Tuning an antibody Fv against a charged patch on a helix-turn-helix protein

A surface crowded with lysine, glutamate and glutamine is an awkward thing to bind. These side chains are flexible and well hydrated, so an antibody has to repay the cost of displacing water with well-placed charges and hydrogen bonds. That is the problem posed by this site on an HTH cro/C1-type domain-containing protein.

The target sequence is: MQTKIAQYRKEQKVTQEELAEAVNVTRQTIISLENGKYKASLILAHKIAQFFGVTIEEMIIFDREDENI

The starting Fv is: VH: EVQLVESGGGLVQPGGSLRLSCAASGFTFSNYRDTWVRQAPGKGLEWVSYILNPGDLTYYADSVKGRFTISRDNSKNTLYLQMNSLRAEDTAVYYCARDPLSKELADFYVWGQGTLVTVSS VL: DIQMTQSPSSLSASVGDRVTITCQASQDIEDDLNWYQQKPGKAPKLLIYDATNLATGVPSRFSGSGSGTDFTFTISSLQPEDIATYYCQQDHTSKRTFGQGTKVEIK

Predicted complex (target, then binder):
């Protein structure tokens, strides 16, 4: 799973710490999300997308593995 | 036109308190950061605190944490800095600044004129 | 906290000279580095954001470069109106920090 979280965050001049506090997770969770090493829960993805004012689909890029049910 | 106007500076004794205000006008964006930066006479710039809008996220420099409180009244479009337990080293010109949370809007990053706080016996 | 060290602390140069100011961060801040100009008695003004991007209306003689820990600010041809103190400032972390400033004078 790849994301545009870092791109949206930097465009809005927001630090990883600020985003983490806004959505009630640790800064390390945001780092892991931005690096594609952590799959967000639906609730967390929703909170982050709302923070940026975008849809989950605009923010998250699903890969081949994520599409395998 | 976007303007920020600081007020509330003055002379205060060590251990005293002072409340600074920063009235904003002409700013139409809903997402922004309000910041206090200070400059001691003849010295460089020192970041003091900021608060985000929307939300209540606040951050403080270690030198003021526990003594200063940043807040905002959105109905008055006014930023505040409550300064308690003032020390001589808090003597400075205090600037407020507001920037939109968007790099494309950098032209709307504005500073006030500053207000002088003097802490002296 | 991230320490920002500017060099030099002051300089004197002639009109038309190339002026270079450096800024070093105590840890990797990516490109999260801003440059401000402060003229005597005035509030600071943003010149450069994200290490290299000119703010709107800033003359093209100003430029910035670098990433990571080492950053450079350049005035390609110093003008009399450029007499000011210049500050770098990181916004990589919520606790912002400024460099100590570089005072630029005309000889």
């Amino acid at each position: 799973m790849q994301t545009k979280i870092a791109q949206y965050r930097k465009e809005q001049k927001v630090t990883q710490e600020e985003l983490a506090e806004a959505v009630n997770v640790t800064r390390q969770t945001i780092i892991s999300l931005e690096n594609g090493k952590y799959k967000a829960s639906l609730i967390l993805a929703h909170k982050i997308a709302q923070f940026f004012g975008v849809t989950i689909e605009e923010m998250i890029i699903f890969d081949r593995e994520d599409e395998n049910i | 036109e976007v303007q920020l106007v600081e007020s509330g500076g003055g002379l205060v004794q060590p251990g005293g308190s002072l409340r600074l205000s920063c009235a904003a006008s002409g700013f139409t964006f809903s997402n922004y950061r309000d910041t206090w930066v200070r400059q001691a006479p003849g010295k460089g710039l020192e970041w003091v605190s900021y608060i985000l809008n929307p939300g209540d996220l606040t951050y403080y420099a270690d030198s003021v944490k526990g003594r200063f409180t940043i807040s905002r009244d959105n109905s008055k479009n006014t930023l505040y800095l409550q300064m308690n337990s003032l020390r001589a080293e808090d003597t400075a010109v205090y600037y407020c600044a507001r920037d939109p949370l968007s790099k494309e809007l950098a032209d709307f990053y504005v500073w006030g004129q500053g207000t002088l706080v003097t802490v002296s016996s | 906290d991230i320490q920002m060290t500017q060099s030099p602390s002051s300089l004197s140069a002639s009109v038309g000279d190339r002026v270079t100011i450096t800024c070093q961060a105590s840890q990797d801040i990516e490109d999260d580095l801003n440059w401000y100009q402060q003229k005597p008695g005035k509030a600071p003004k943003l010149l450069i954001y994200d290490a290299t991007n000119l703010a709107t209306g800033v003359p093209s003689r100003f430029s910035g470069s670098g990433s990571g820990t080492d950053f450079t600010f350049t005035i390609s041809s110093l003008q009399p109106e450029d007499i000011a103190t210049y500050y770098c400032q990181q916004d990589h972390t919520s606790k912002r920090t400024f460099g100590q400033g570089t005072k630029v004078e005309i000889k």

Numbering runs sequentially along each chain, not by an antibody scheme. All structures and effects here come from computer prediction, and none has been confirmed by experiment.

On the target, a helix carrying K10, E11 and Q12 leads through a loop of K13, V14 and T15 into helical residues Q16, E17, E18, E21 and A22, with R27 nearby. At the start, light E30, D31 and D32 form salt bridges with target K10, and heavy D99 pairs with target K13. Heavy R33, Y50, L52, L57 and Y59 gather around target E18, while light S94 hydrogen bonds to target T15 and E17. Each trial is compared with the baseline, meaning the best design up to that point.

Trial 1 is heavy S102->L + heavy K103->H, and it is predicted to bind worse. In CDR-H3, heavy S102 only grazes target E11, Q12 and K13, while heavy K103 lies against E11 and K13 and makes a backbone-to-backbone hydrogen bond with E11. The variant cannot be placed reliably on the target. Histidine gives up lysine's reach and most of its charge, and leucine adds bulk by a polar surface, so either could be responsible.

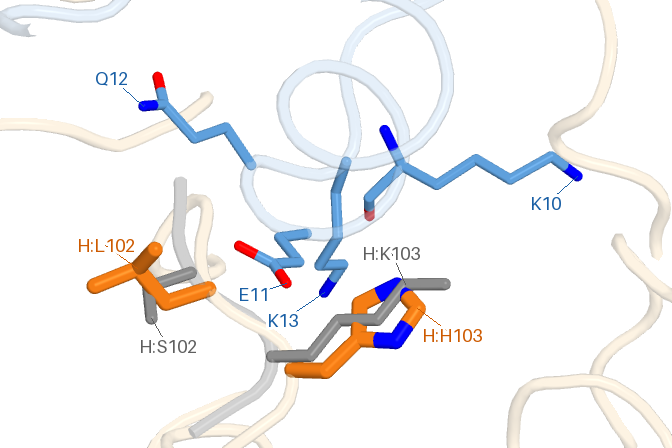
Heavy S102->L + heavy K103->H near target K10, E11, Q12 and K13, with old side chains in gray, new ones in orange and target residues in blue. In every panel, a dashed line is a polar contact in that particular model; the text follows the consensus of the predictions, so the two can differ.

In trial 2, light H92->F is predicted to be tolerated, with about no change. The CDR-L3 histidine only brushes target T15, and the phenylalanine brushes T15, Q16 and R27. Neither ring engages firmly, and the baseline keeps histidine.

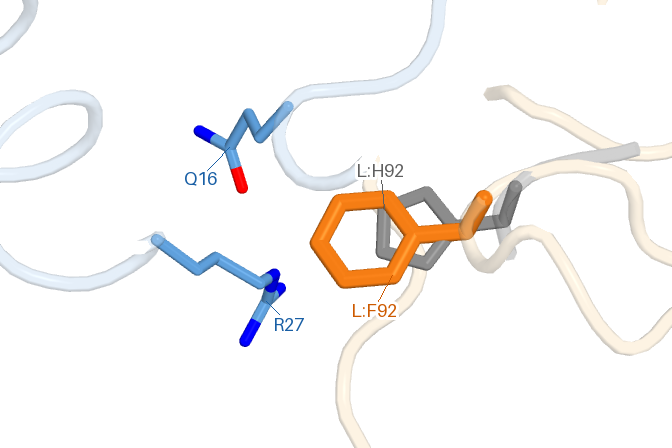
Light H92->F beside target Q16 and R27.

Trial 3, heavy Y59->R, makes the modelled interaction weaker. This CDR-H2 tyrosine rests against target E17 and E18 and hydrogen bonds to E21. Arginine looks like a natural partner for those glutamates, yet no dependable binding geometry emerges. The flat ring and its hydroxyl probably provide a fit that positive charge cannot replace.

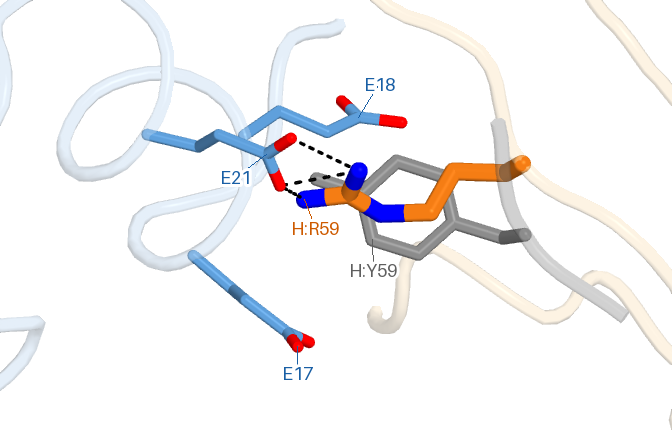
Heavy Y59->R with target E17, E18 and E21.

Trial 4 combines heavy Y59->T + heavy S102->R and is predicted to be damaging. Threonine keeps a hydroxyl but is probably too short to reach target E21, and arginine puts a large side chain where serine skimmed target E11, Q12 and K13. The complex is too uncertain to show new contacts, and the two effects cannot be separated.

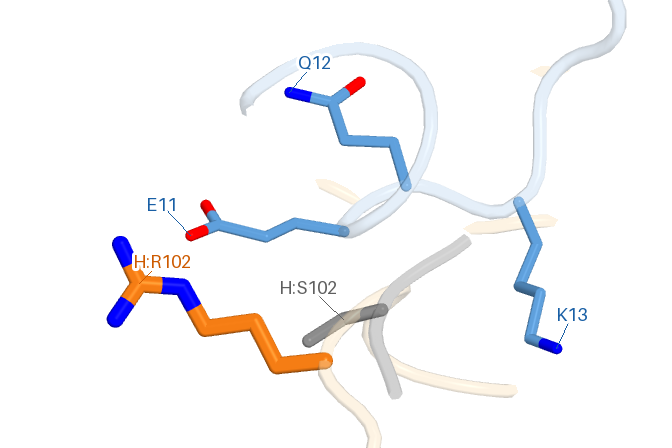
Heavy S102->R near target E11, Q12 and K13.

With light T93->R in trial 5, the modelled interaction gets stronger. The CDR-L3 threonine made only a glancing contact with target T15. Arginine extends along target E17 and R27 and forms a salt bridge with E17. It also brings positive charge close to R27, but the new ion pair and added contact apparently outweigh that repulsion. This design becomes the baseline.

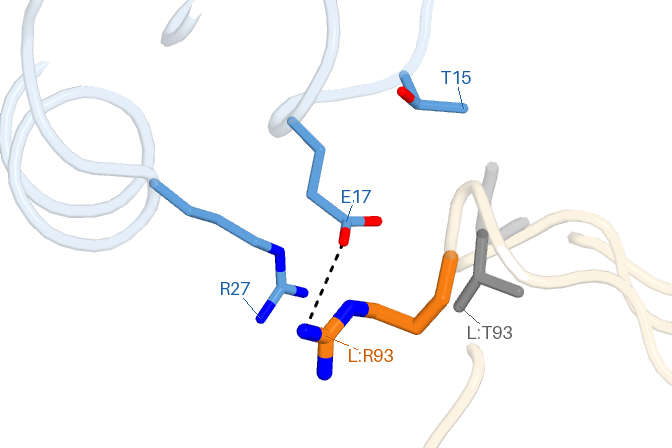
Light T93->R among target T15, E17 and R27.

Trial 6, heavy Y50->G + light R93->K, is predicted to bind far worse. Glycine removes the CDR-H2 ring that touches and hydrogen bonds to target E18. Lysine keeps the charge that paired with target E17 but lacks arginine's broad guanidinium group. With no trustworthy model of the complex and both changes made together, this says little about lysine alone.

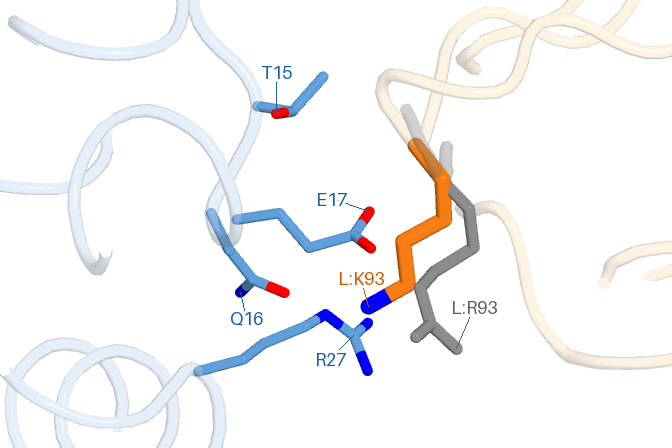
Light R93->K near target T15, Q16, E17 and R27, with the variant laid onto the earlier design's pose.

For heavy K103->P + light R93->T in trial 7, the modelled interaction is far weaker. Threonine gives up the salt bridge to target E17, and proline replaces a lysine that in this baseline leans on target K13. The Fv no longer settles into a clear position. Since the starting design had a defined interface with that same threonine, proline is the likely cause of the uncertainty, perhaps by constraining the CDR-H3 backbone.

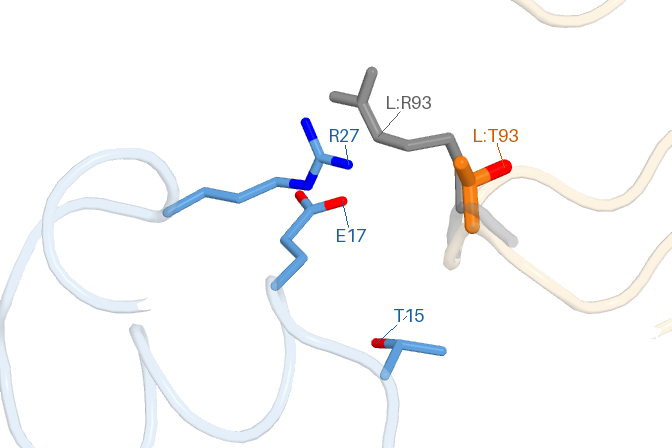
Light R93->T with target T15, E17 and R27.

Trial 8 pairs heavy D99->G + light R93->N and is predicted to bind worse. Glycine loses the CDR-H3 salt bridge to target K13, although light D91 takes up that lysine. Asparagine only skims target T15 and E17, and light S94 loses its hydrogen bond to T15. Target K13 can evidently change partners in the model, but this does not rescue the pair of substitutions.

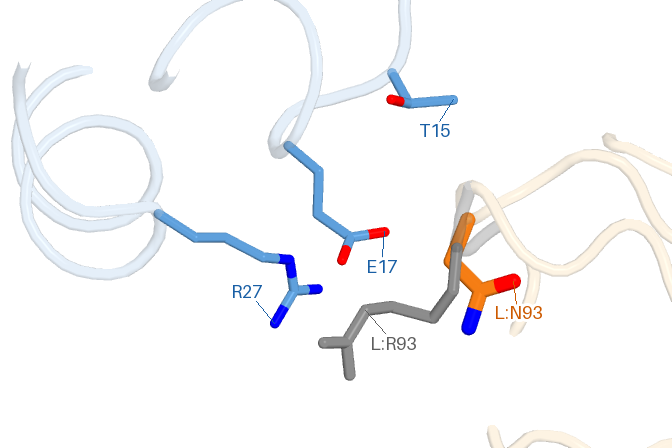
Light R93->N beside target T15, E17 and R27.

Light R93->D, in trial 9, is predicted to be damaging. Aspartate is short and shares the charge of target E17, so the salt bridge gives way to faint contact with T15 and E17. Light S94 again loses its bond to target T15, while heavy L57 gains contact with target A22. An acid might have suited target R27, but no such pairing appears.

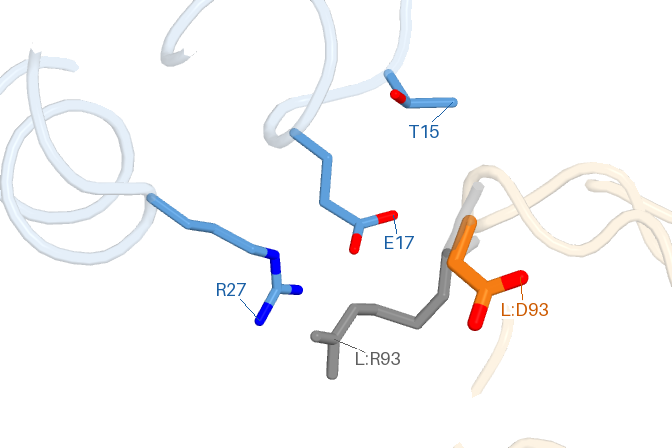
Light R93->D near target T15, E17 and R27.

In trial 10, light R93->L weakens the modelled interaction. Leucine hardly reaches target E17 and R27 and cannot form a salt bridge. It does remove the like-charge clash with R27, so the result suggests that arginine's reach and pairing with E17 are worth more than that clash costs.

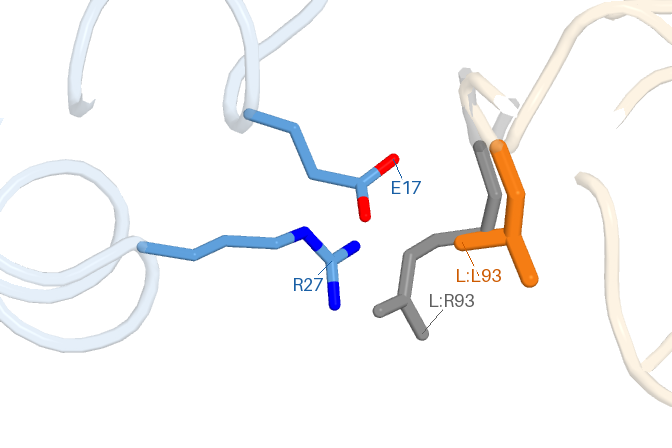
Light R93->L with target E17 and R27.

Trial 11 is heavy L101->I, which is predicted to bind far worse. This CDR-H3 leucine has only marginal contact with target Q12 and K13, yet its isomer leaves the complex without a credible arrangement. The contacts do not explain this. Branching next to the backbone may disturb the shape of the loop.

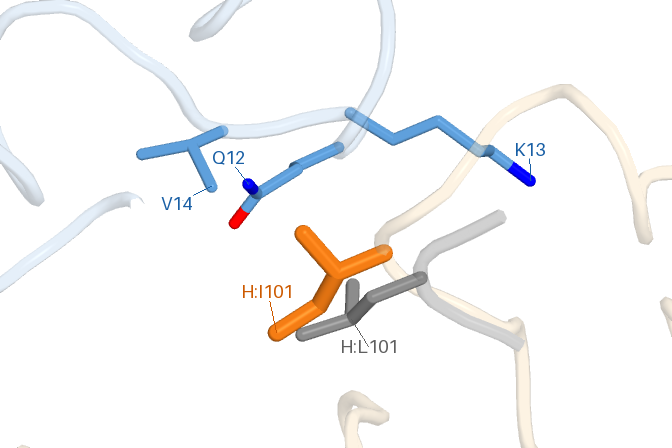
Heavy L101->I near target Q12, K13 and V14, with the variant laid onto the earlier design's pose.

Trial 12, heavy R33->P + heavy L101->F, is predicted to be severely damaging. In CDR-H1, heavy R33 links two parts of the site by hydrogen bonding to the backbone of target K13 and forming a salt bridge with E18. Proline can do neither, and phenylalanine enlarges a position already sensitive to a subtler change. The binding mode is unresolved, and either substitution could account for it.

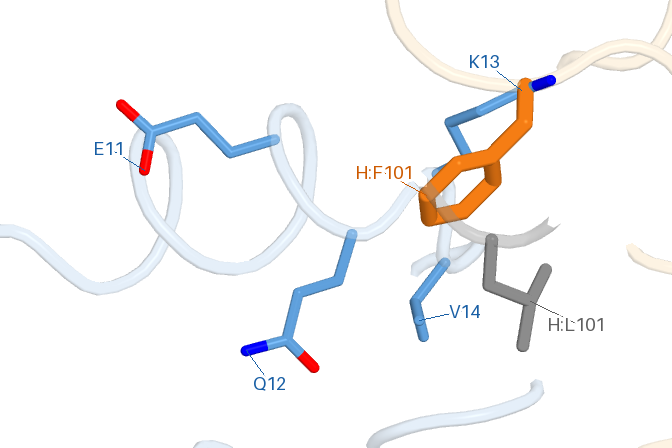
Heavy L101->F near target E11, Q12, K13 and V14, with the variant laid onto the earlier design's pose.

Trial 13 makes heavy K103->R + light D91->T and is predicted to bind better. Where the baseline lysine rested only on target K13, arginine lies against both E11 and K13, and the backbone hydrogen bond to E11 seen in the starting design returns. Light position 91 just grazes target T15 before and after. The visible change is at the arginine, but neither substitution is tested alone, and both enter the baseline.

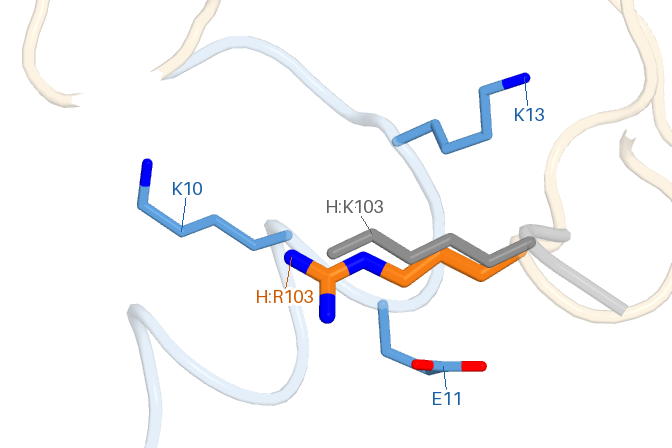
Heavy K103->R with target K10, E11 and K13.

In trial 14, heavy F108->K + light H92->F is predicted to be advantageous. Heavy position 108 in CDR-H3 has no lasting target contact with either residue. Light H92, which in this baseline hydrogen bonds to target R27, gives way to a ring loosely touching T15, Q16, E17 and R27. Meanwhile target K13 loses its salt bridge to heavy D99 and its hydrogen bond to the backbone of heavy P100, and pairs with light D50 in CDR-L2.

These contacts offer no simple explanation for the gain. The phenylalanine was neutral in trial 2, but on a different background, so the credit cannot go to the lysine alone. Both are carried forward.

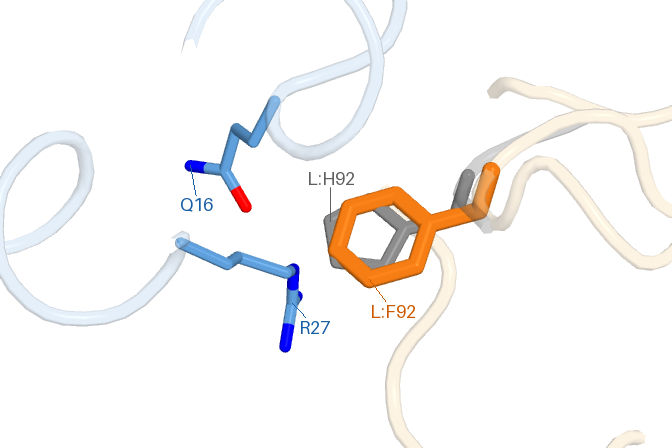
Light H92->F next to target Q16 and R27.

With heavy R33->S + heavy Y59->K in trial 15, the modelled interaction becomes far weaker. Serine is probably too short to span the backbone of target K13 and the side chain of E18. Lysine replaces a tyrosine that now covers target E18 and hydrogen bonds to E21 and the backbone of E17. No convincing complex forms, which fits the earlier losses involving these positions without dividing the blame.

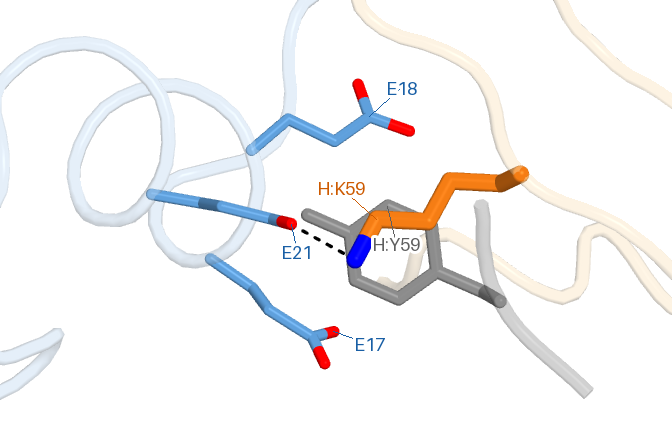
Heavy Y59->K near target E17, E18 and E21.

Trial 16, heavy R103->Y, is predicted to bind worse. The arginine by now lies along target K10 and E11 and keeps the backbone hydrogen bond to E11. Tyrosine loses these contacts and rests on target K13, which switches from light D50 back to heavy D99. A long, flexible, positive side chain seems to suit this spot better than a ring, perhaps because it lets the backbone approach E11.

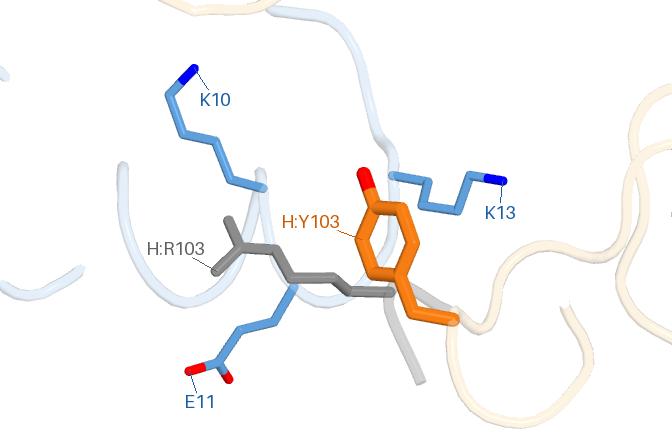
Heavy R103->Y with target K10, E11 and K13.

Heavy L57->V in trial 17 gives a weaker modelled interaction. The CDR-H2 leucine spans target E18 and E21, whereas the shorter valine reaches only E21. Heavy Y59 also gains contact with target E17 but loses its hydrogen bond to E21. Glutamates have nonpolar stems, and leucine's extra length probably helps cover them.

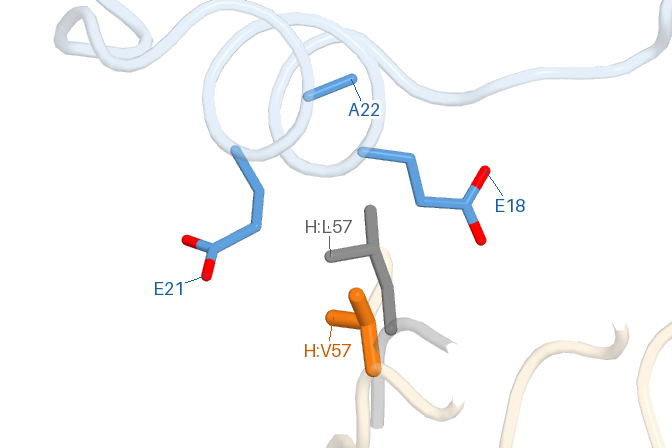
Heavy L57->V beside target E18, E21 and A22.

Trial 18 is heavy Y50->V, and it is predicted to be damaging. Tyrosine both touches and hydrogen bonds to target E18, while valine makes no sustained contact with the target. Light S94 picks up a hydrogen bond to E18 and heavy Y59 leans onto target E17, but these adjustments apparently do not make up for the missing ring and hydroxyl.

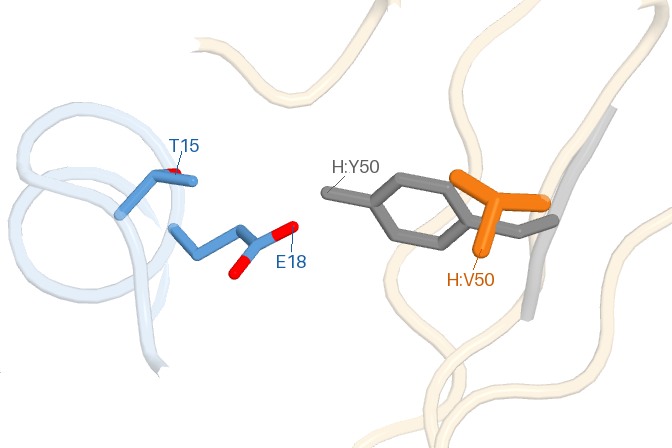
Heavy Y50->V near target T15 and E18.

The best design overall is the one from trial 14, carrying heavy K103->R + heavy F108->K + light D91->T + light H92->F + light T93->R. It is predicted to bind far better than the start, and its interface is modelled with confidence.

Its sequence is: VH: EVQLVESGGGLVQPGGSLRLSCAASGFTFSNYRDTWVRQAPGKGLEWVSYILNPGDLTYYADSVKGRFTISRDNSKNTLYLQMNSLRAEDTAVYYCARDPLSRELADKYVWGQGTLVTVSS VL: DIQMTQSPSSLSASVGDRVTITCQASQDIEDDLNWYQQKPGKAPKLLIYDATNLATGVPSRFSGSGSGTDFTFTISSLQPEDIATYYCQQTFRSKRTFGQGTKVEIK

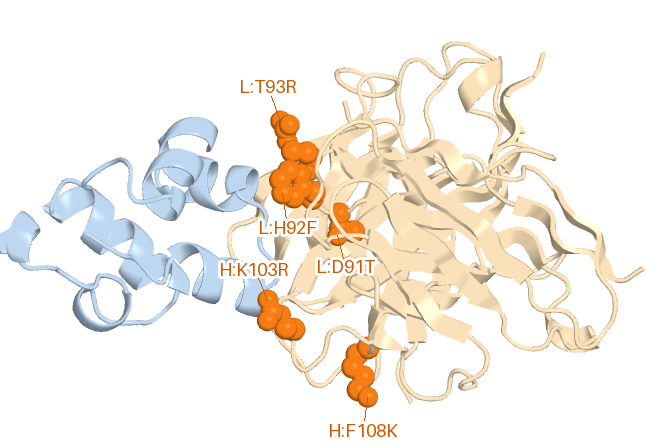
The whole final complex, with the target in pale blue, the binder in pale orange and the side chains that differ from the start as orange spheres.

Taken together, the predictions favor a binder that surrounds target E18 with shaped side chains: arginine at heavy 33 for the salt bridge, tyrosines at heavy 50 and 59 for rings and hydrogen bonds, and leucines at heavy 52 and 57 for nonpolar cover. They favor arginine at light 93 to reach target E17, next to the hydrogen bonds of light S94, and a long basic residue at heavy 103, whose backbone meets target E11. Target K10 stays paired with acidic light E30, D31 and D32, though these, like heavy L52, are never varied. Target K13 takes an acidic partner too, light D50 in the final model.

The predictions argue against shortening the side chains around target E18, trading heavy Y59 for a positive charge, putting a short or acidic residue at light 93, or placing a ring at heavy 103. Heavy L101 is best left alone despite its slight contact. Like charges do remain, with light R93 near target R27 and heavy E104 near target E11, so the models favor getting the right reach and shape over matching every charge.